A tryptophan in a surface loop is the landmark of this site on a DUF6968 family protein from Nocardia xishanensis, with strands and a helix close by. The binder is a helical miniprotein of 91 residues. Every structure and change in binding described here is computed, not measured.

Target sequence: MSAIPGGVIASKGVAGDGREMFIEVDRPAEVDGGARCGFRIDGRGEWSVPGVDGLAALYAALLRVGELLAQAKAAAGHIRFAGPAERGVPMSAVEEAVIGVDGIVAGRAFEFDGREHTVWIGRPFAHENGSIMLCPFVVDDREQAVASGWDGIGALLTALRMISAWLCLPEDWPLTCPPLRADTTST

Starting binder: MKEKLQQLIEDNMLSSLPEYEEAVENGEYDDYFEGFDEEEIKEKIYEIVIESARIVLEIMVKKIVKDPDEKDEIIDEIMEIVRKVLKKEMR

This is the structural model for those sequences.
């Protein structure tokens, strides 16, 4: 079983300078020595952000998106979002939001404060009411939960922050608390 | 169990609130808030965040609590606390 390679996992529309900017974040991909997470901003460029694993690469990519939006806002003086473009499958329940193997975006087994933990984060999806995005995640292979956000980027960030709060991790997790072992199954 | 659920819902709410506030600042809600004054916008953000937190809570409670009446009681109890926390945060 493998993660579905490629493809957008989250997106956000932003209007500025009289034109719309469309941000797409890709599923992290494993590479030798870690992972990379790509994103693009229509009309501005494409980026690939490295990390020690998919979770680190994803988070670093989301931080870079925020930096680029802040730079664009400062330069334009006014930015208006065009609204999110959502591609997720609508879901209505935790059982339906359970992360299957094909739905895993990123995960990590790591040690903190003398304890081992596992975390898995899934693909954001649209709630049935169409007004929010949900991001499923699992802590320690049994504590399933969801995070919410206005768009998939927000839901991913909220999920990461909820995991950090739940396990009392440092604020810059997942850039810290590296995986217990390097990924040896890169294919 | 109730304490873990309450904390998790508070974390979801408090983690997502800055994103909603930034989205409003960036104009993402301009069409939605046409004609609203500043207090009306603030009240609407509060409602959106509360609705989102309730949706997350309902999803989580469905898996943990078997008795339908106990489920509703837990949801109502936690949401009462969450509303107070959010009002304090948004003042």
């Amino acid at each position: 079983m493998s993660a579905i390679p490629g493809g957008v996992i989250a997106s956000k529309g932003v209007a500025g300078d009289g034109r719309e900017m469309f941000i797409e974040v890709d599923r992290p991909a494993e590479v030798d020595g870690g992972a990379r997470c790509g994103f693009r901003i229509d009309g501005r460029g494409e980026w690939s952000v490295p990390g020690v694993d998919g979770l680190a690469a994803l988070y670093a990519a989301l931080l870079r998106v925020g930096e680029l939006l802040a730079q664009a806002k400062a330069a334009a003086g006014h930015i208006r979002f065009a609204g999110p473009a959502e591609r997720g499958v609508p879901m209505s329940a935790v059982e339906e939001a359970v992360i299957g193997v094909d739905g895993i975006v990123a995960g990590r087994a790591f040690e903190f404060d003398g304890r081992e933990h596992t975390v898995w984060i899934g693909r954001p999806f649209a709630h049935e009411n169409g007004s929010i995005m949900l991001c499923p995640f699992v802590v320690d292979d049994r504590e399933q939960a969801v995070a919410s956000g206005w768009d998939g980027i927000g839901a991913l960030l909220t999920a990461l922050r909820m995991i950090s709060a739940w396990l009392c991790l440092p604020e810059d997790w997942p850039l810290t608390c590296p995986p217990l072992r390097a990924d040896t199954t890169s294919t | 169990m109730k304490e873990k659920l309450q904390q998790l819902i508070e974390d979801n709410m408090l983690s997502s609130l800055p994103e909603y506030e930034e989205a409003v600042e960036n104009g993402e809600y301009d069409d939605y808030f046409e004609g609203f004054d500043e207090e009306e916008i603030k009240e609407k953000i509060y409602e959106i965040v509360i609705e989102s937190a309730r949706i997350v809570l309902e999803i989580m409670v469905k898996k943990i609590v078997k008795d339908p009446d106990e489920k509703d009681e837990i949801i109502d109890e936690i949401m009462e606390i969450v509303r107070k926390v959010l009002k304090k945060e948004m003042r």

That tryptophan is the target's W150, and the binder's Y20, Y29 and E28 start out against it. Binder helix 1 lies along the target helix bearing T158, R161 and M162, helix 2 reaches the loop around R80, and helix 3 crosses the strand containing V146. Each candidate is made from the current lead and compared with it, beginning with the starting binder.

How is binding affected by D31->E?

It isn't, really, according to the prediction. D31 in helix 2 forms a salt bridge with the target's R80. Glutamate keeps the charge but finds no lasting partner, and the binder's S15 also leaves target T158. The bridge seems dispensable, and the lead is unchanged.

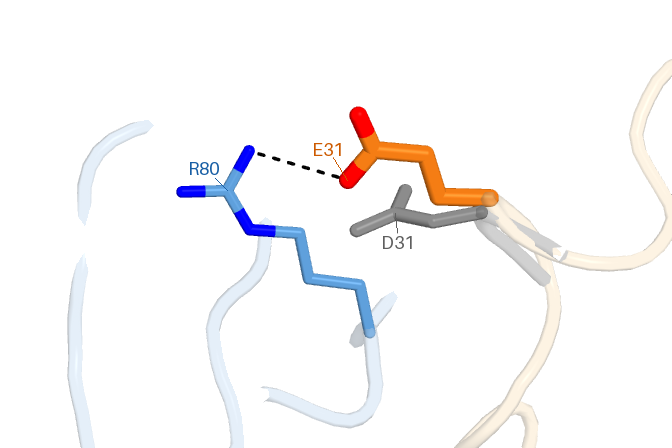
D31->E near target R80, with the old binder overlaid on the new pose, the old side chain gray, the new one orange and target residues blue. Throughout, dashed lines are the polar contacts of just the one model drawn; only those that persist from model to model count as bonds in the text.

For the I55->R candidate, which way does binding move?

Sharply downward, in the model. I55 in helix 3 rests against the target's H127 and I132, whereas with arginine the binder cannot be placed reliably. A long, positive side chain probably fits this patch poorly. Isoleucine stays.

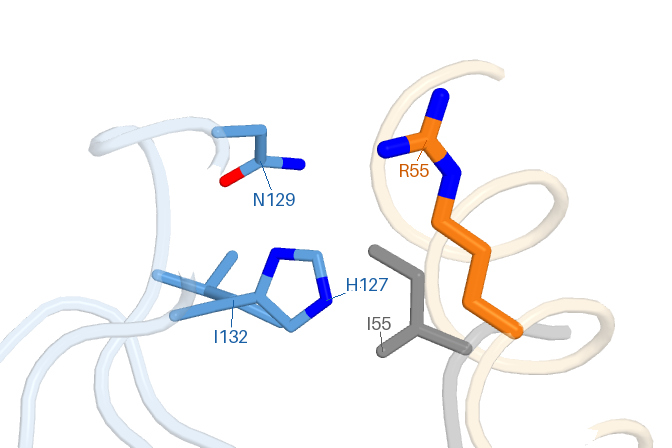
I55->R overlaid on the earlier pose, by target H127, N129 and I132.

Could you say whether L8->W, E28->I and I55->T together are likely to hurt the interaction?

Yes, they are predicted to hurt it badly, leaving no dependable pose, and none is kept. L8 in helix 1 lies against target M162 and W166, while E28 in helix 2 pairs with target K12, touches F81 and hydrogen-bonds to W150. Added bulk at 8, lost charge at 28 or weaker nonpolar contact at 55 could each be responsible.

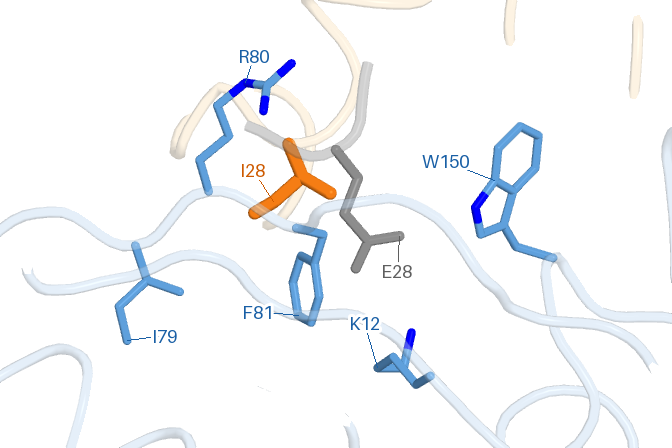
E28->I overlaid on the earlier pose, by target K12, F81 and W150.

What do Y20->Q, E28->W and D30->E do to binding?

They greatly weaken predicted binding and are dropped. The trio removes the ring that Y20 in helix 1 sets against target W150, along with E28's charge, while D30 only grazes target R80. The new pose is too uncertain to interpret, and the blame cannot be divided.

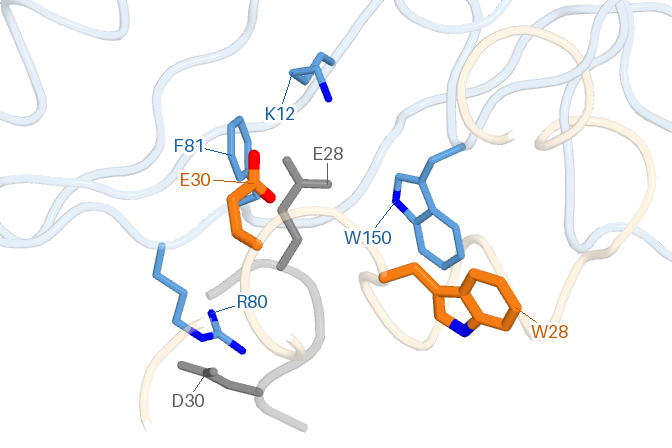
E28->W and D30->E overlaid on the earlier pose, by target K12, R80, F81 and W150.

In which direction do S16->E, I55->V and M60->L take binding?

Steeply down, by the calculation, so the lead stands. S16 in helix 1 brushes target S148 and T158, and M60 in helix 3 touches target A145. Valine shortens the side chain facing target H127 and I132, but without a trustworthy pose it is no more than one suspect.

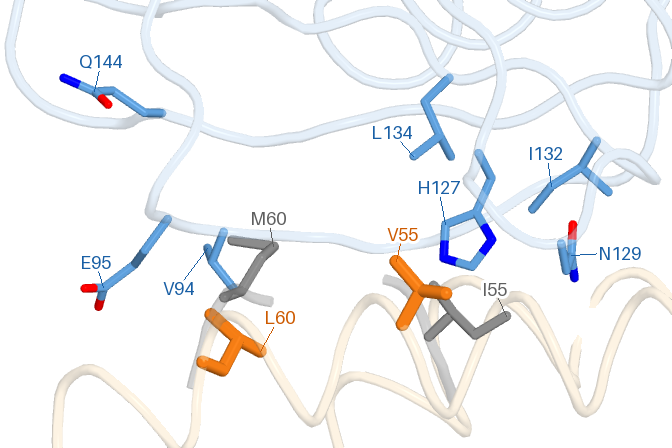
I55->V and M60->L, with target H127, I132, L134 and Q144.

Is D11->A likely to hurt the interaction?

No, it should actually help, the model says. D11 in helix 1 sits against target A165. Alanine touches target M162 instead, and the binder's Q7 gains a hydrogen bond to the backbone of A165. A methyl group plausibly suits these nonpolar neighbors better than a carboxylate. This becomes the current lead.

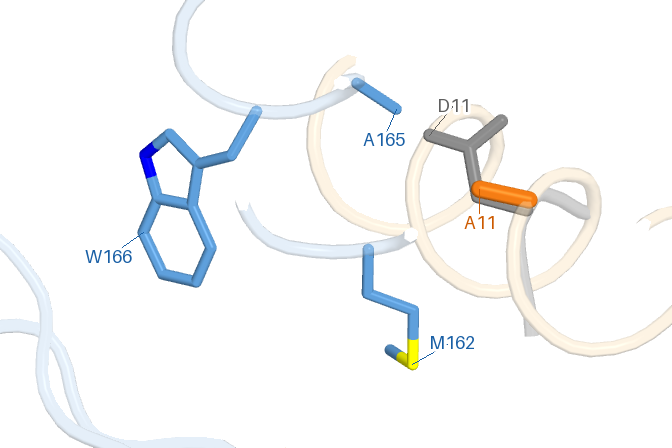
D11->A, with target M162, A165 and W166.

How does binding respond to K4->F?

Hardly at all, as predicted. Near the start of helix 1, lysine and phenylalanine both lean on target W166. Lysine's carbon chain may already supply what a ring could offer, and K4 stays.

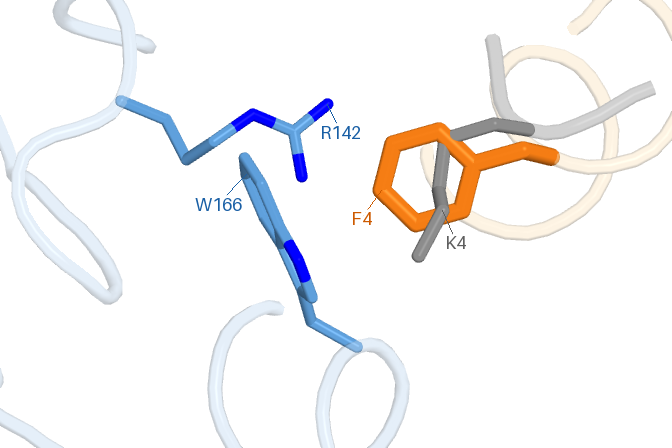
K4->F, with target R142 and W166.

For the candidate with L8->F, S52->D and I59->A, what is the direction of any change?

Downward: computed binding deteriorates severely, and the candidate is discarded. A ring replaces the leucine against target M162 and W166. In helix 3, a charge replaces a serine that skims target I132 and S148, and alanine removes most of the side chain touching target V146. No credible pose emerges to tell these effects apart.

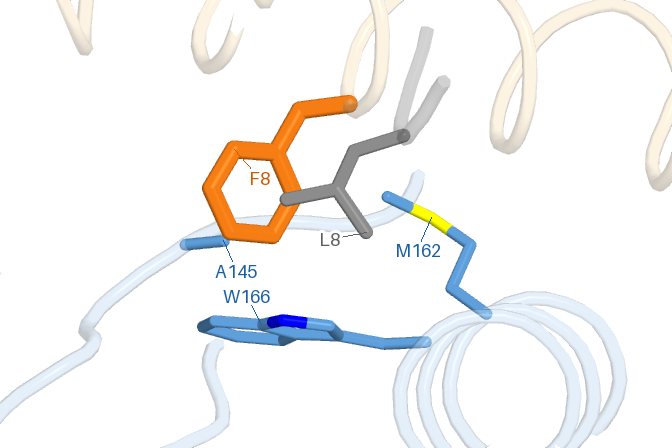
L8->F, with target A145, M162 and W166.

Could you tell me whether N12->A is likely to hurt?

Yes, the prediction is that it does. N12 in helix 1 hydrogen-bonds to the backbone and side chain of target S148 and nestles against T158 and M162. Alanine keeps only M162, and the binder also loses Q7's hydrogen bond and A11's contact with M162. The amide appears to hold this stretch of helix in place, so N12 is retained.

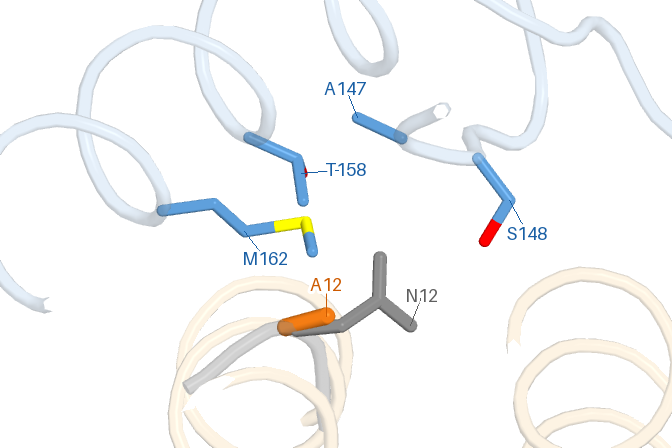
N12->A, with target S148, T158 and M162.

How is binding affected by S15->Y, E51->W and I55->E?

Negatively, in the model, and all are set aside. In helix 1, Y15 keeps serine's contact with target R161 but loses T158. In helix 3, W51 trades a hydrogen bond to target N129 for contact with H127, S131 and I132, while E55 hydrogen-bonds to H127 but gives up I132. The binder's N26 gains a hydrogen bond to target K73. The complex can thus form with a charge at 55, though the new contacts apparently fail to repay the losses.

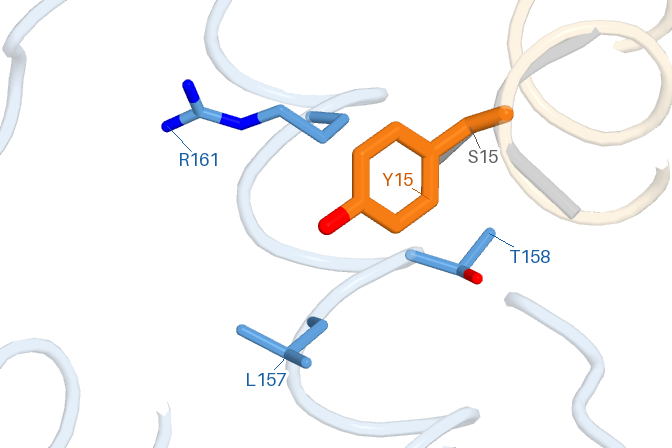
S15->Y, with target L157, T158 and R161.

Which way does P18->E send binding?

Upward: predicted binding improves. P18 in helix 1 has no persistent target contact, but glutamate forms a salt bridge with target R161, and the binder's S15 gains a hydrogen bond to the same arginine. Complementing that charge is the likely benefit, and removing proline may also ease the helix. E18 joins the current lead.

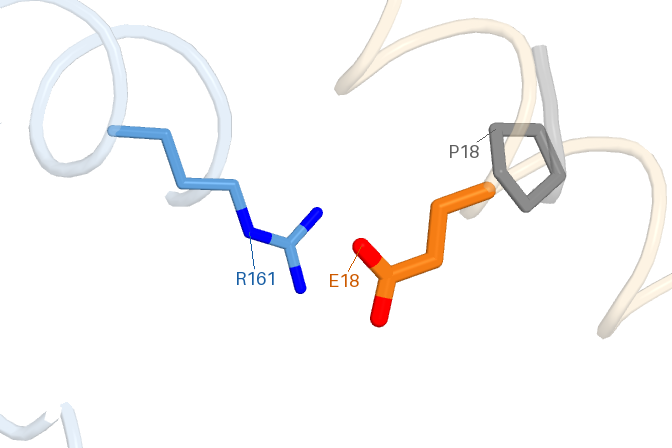
P18->E, with target R161.

Are S16->N, D31->E and F36->W likely to hurt the interaction?

No, they are expected to help, and all are carried forward. Where S16 only brushes the target, asparagine hydrogen-bonds to the backbone and side chain of target S148. E31 touches target R80 without aspartate's salt bridge, and loop position 36 has no steady target contact with either ring. N16 is the most plausible contributor, but it is never tested alone.

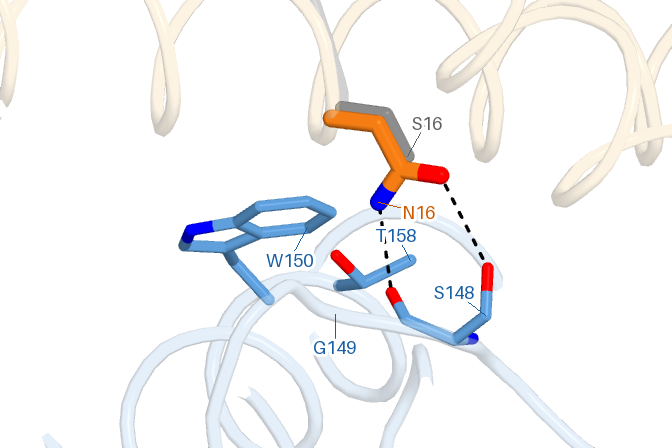
S16->N, with target S148, G149, W150 and T158.

What happens to binding with N12->I, N26->F and M60->Y?

It falls heavily in the prediction, with no reliable pose, and the lead holds. Isoleucine cannot make N12's hydrogen bonds to target S148, which fits the alanine result. Yet rings also replace N26, at the end of helix 1 against target K73, and M60 against target A145, so the cause remains open.

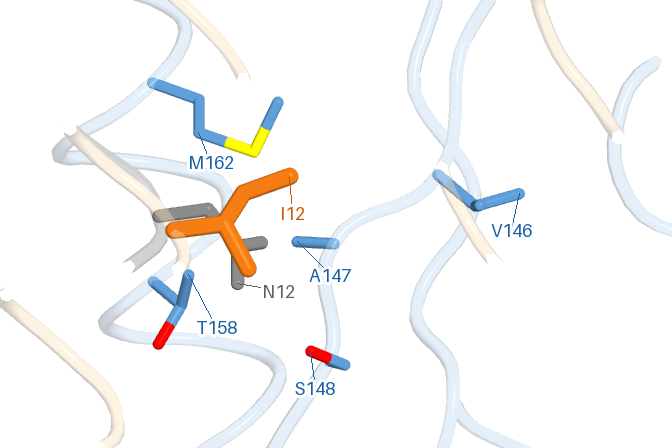
N12->I, with target V146, S148, T158 and M162.

For the V56->L candidate, does binding go up, go down or stay level?

It goes down, as modelled. V56 in helix 3 fits against target V146 and S148. Leucine reaches A147 too, but the binder's I59 loses V146, and K4 swaps its hydrogen bond to the backbone of target W166 for simple contact. The larger side chain may nudge the binder out of position, so valine stays.

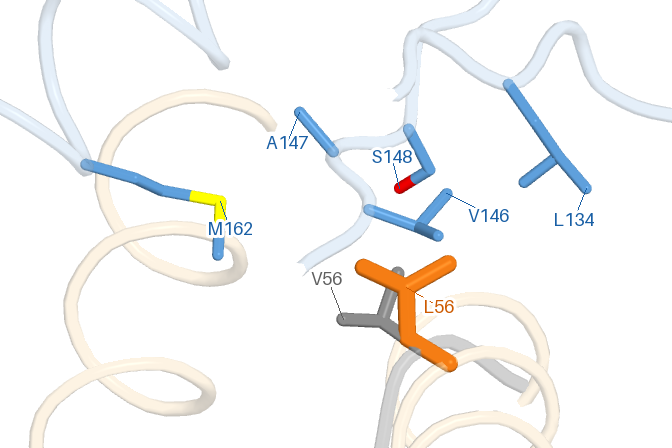
V56->L, with target V146, A147 and S148.

Could you say whether S15->Q, I48->D and M60->Q are likely to hurt?

No, they should help, by the calculation, and they enter the current lead. Q15 gives up serine's hydrogen bond to target T158 but keeps the one to R161 and lies along L157, T158 and R161. Q60 still touches target A145 and adds hydrogen bonds to the backbone of Q144 and V146. D48 in helix 3 meets target W150, as isoleucine did. Elsewhere, the binder's L8 gains contact with target M162, and its E19 no longer sits close to the like-charged target D151. The credit belongs to the group.

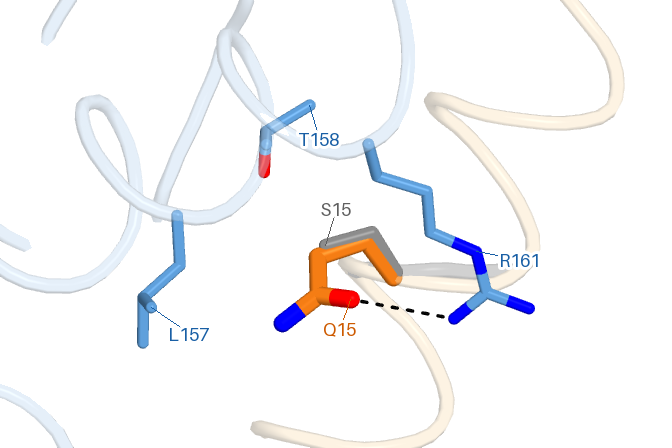
S15->Q, with target L157, T158 and R161.

How is binding affected by K4->Q, E19->K and D48->N?

Very little, the prediction suggests, and none is adopted. Q4 rests on target W166 in place of lysine's hydrogen bond to its backbone. Position 19 in helix 1 only skims target W150 and L157 with either charge, N48 keeps the W150 contact, and the binder's Q15 loses L157. These positions seem tolerant, unless their effects cancel.

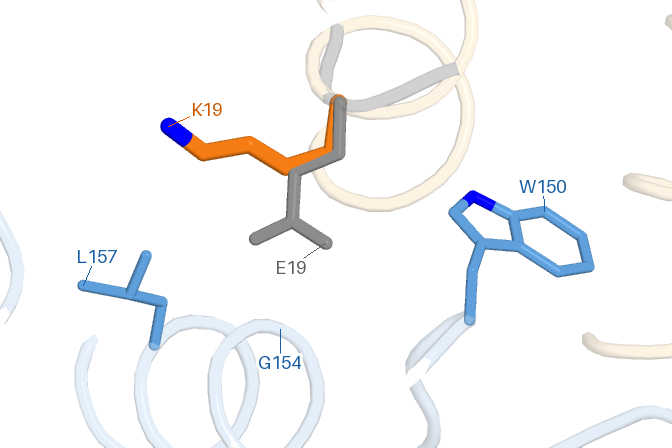
E19->K, with target W150, G154 and L157.

In which direction does K62->R move binding?

In neither, as far as the model shows. K62 in helix 3 forms a salt bridge with target E95. Arginine finds no stable partner, while the backbone of the binder's E25 gains a hydrogen bond to target K73. The bridge may be worth little, or its loss may be offset. Lysine stays.

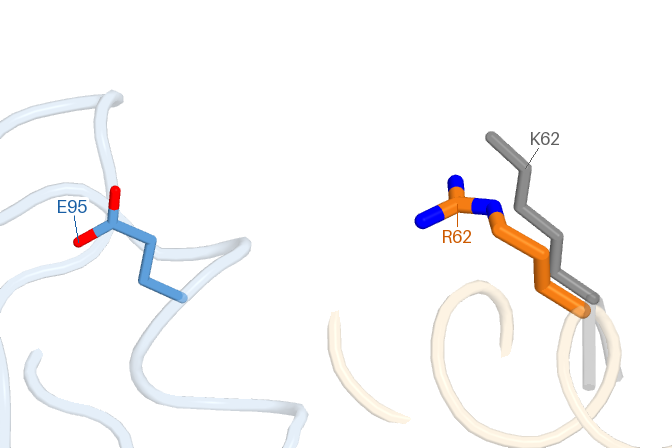
K62->R, with target E95.

The best design overall carries D11->A, S15->Q, S16->N, P18->E, D31->E, F36->W, I48->D and M60->Q. It is predicted to bind far better than the start, with a confidently modelled interface.

Final binder: MKEKLQQLIEANMLQNLEEYEEAVENGEYDEYFEGWDEEEIKEKIYEDVIESARIVLEIQVKKIVKDPDEKDEIIDEIMEIVRKVLKKEMR

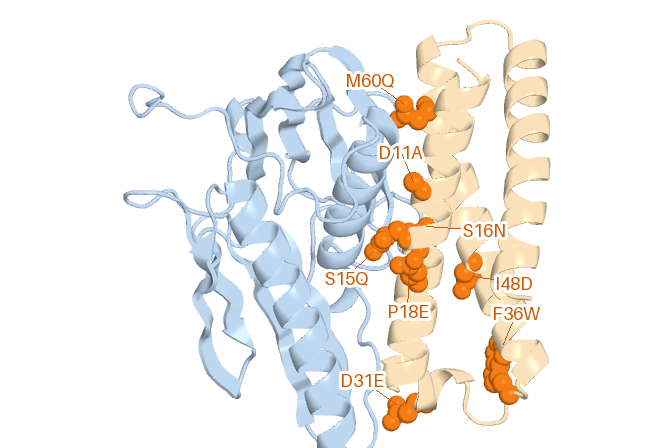
The final complex, with the target pale blue, the binder pale orange and side chains that differ from the start as orange spheres.

So what does this target want from a binder?

The predictions favor amides that hydrogen-bond to its strands: binder N12 and N16 at target S148, and Q60 along the backbone of Q144 and V146, with only N12 tested alone. Target R161 suits an acid at binder position 18, with Q15 alongside, and target M162 suits the nonpolar A11 and L8. On helix 3, the predictions favor I55 against target H127 and I132, and the compact V56 beside I59 at target V146. Binder Y20, D48, V49 and S52 surround target W150, and binder E28 pairs with target K12, though their individual worth is unresolved.

They argue against removing the amide at binder position 12, restoring aspartate at 11, placing arginine at 55 or enlarging 56 to leucine. Rings at 8 and loss of the acid at 28 appear only in combinations with much weaker predicted binding, so they call for caution. Positions 4, 31 and 62 offer little predicted gain from the substitutions tried.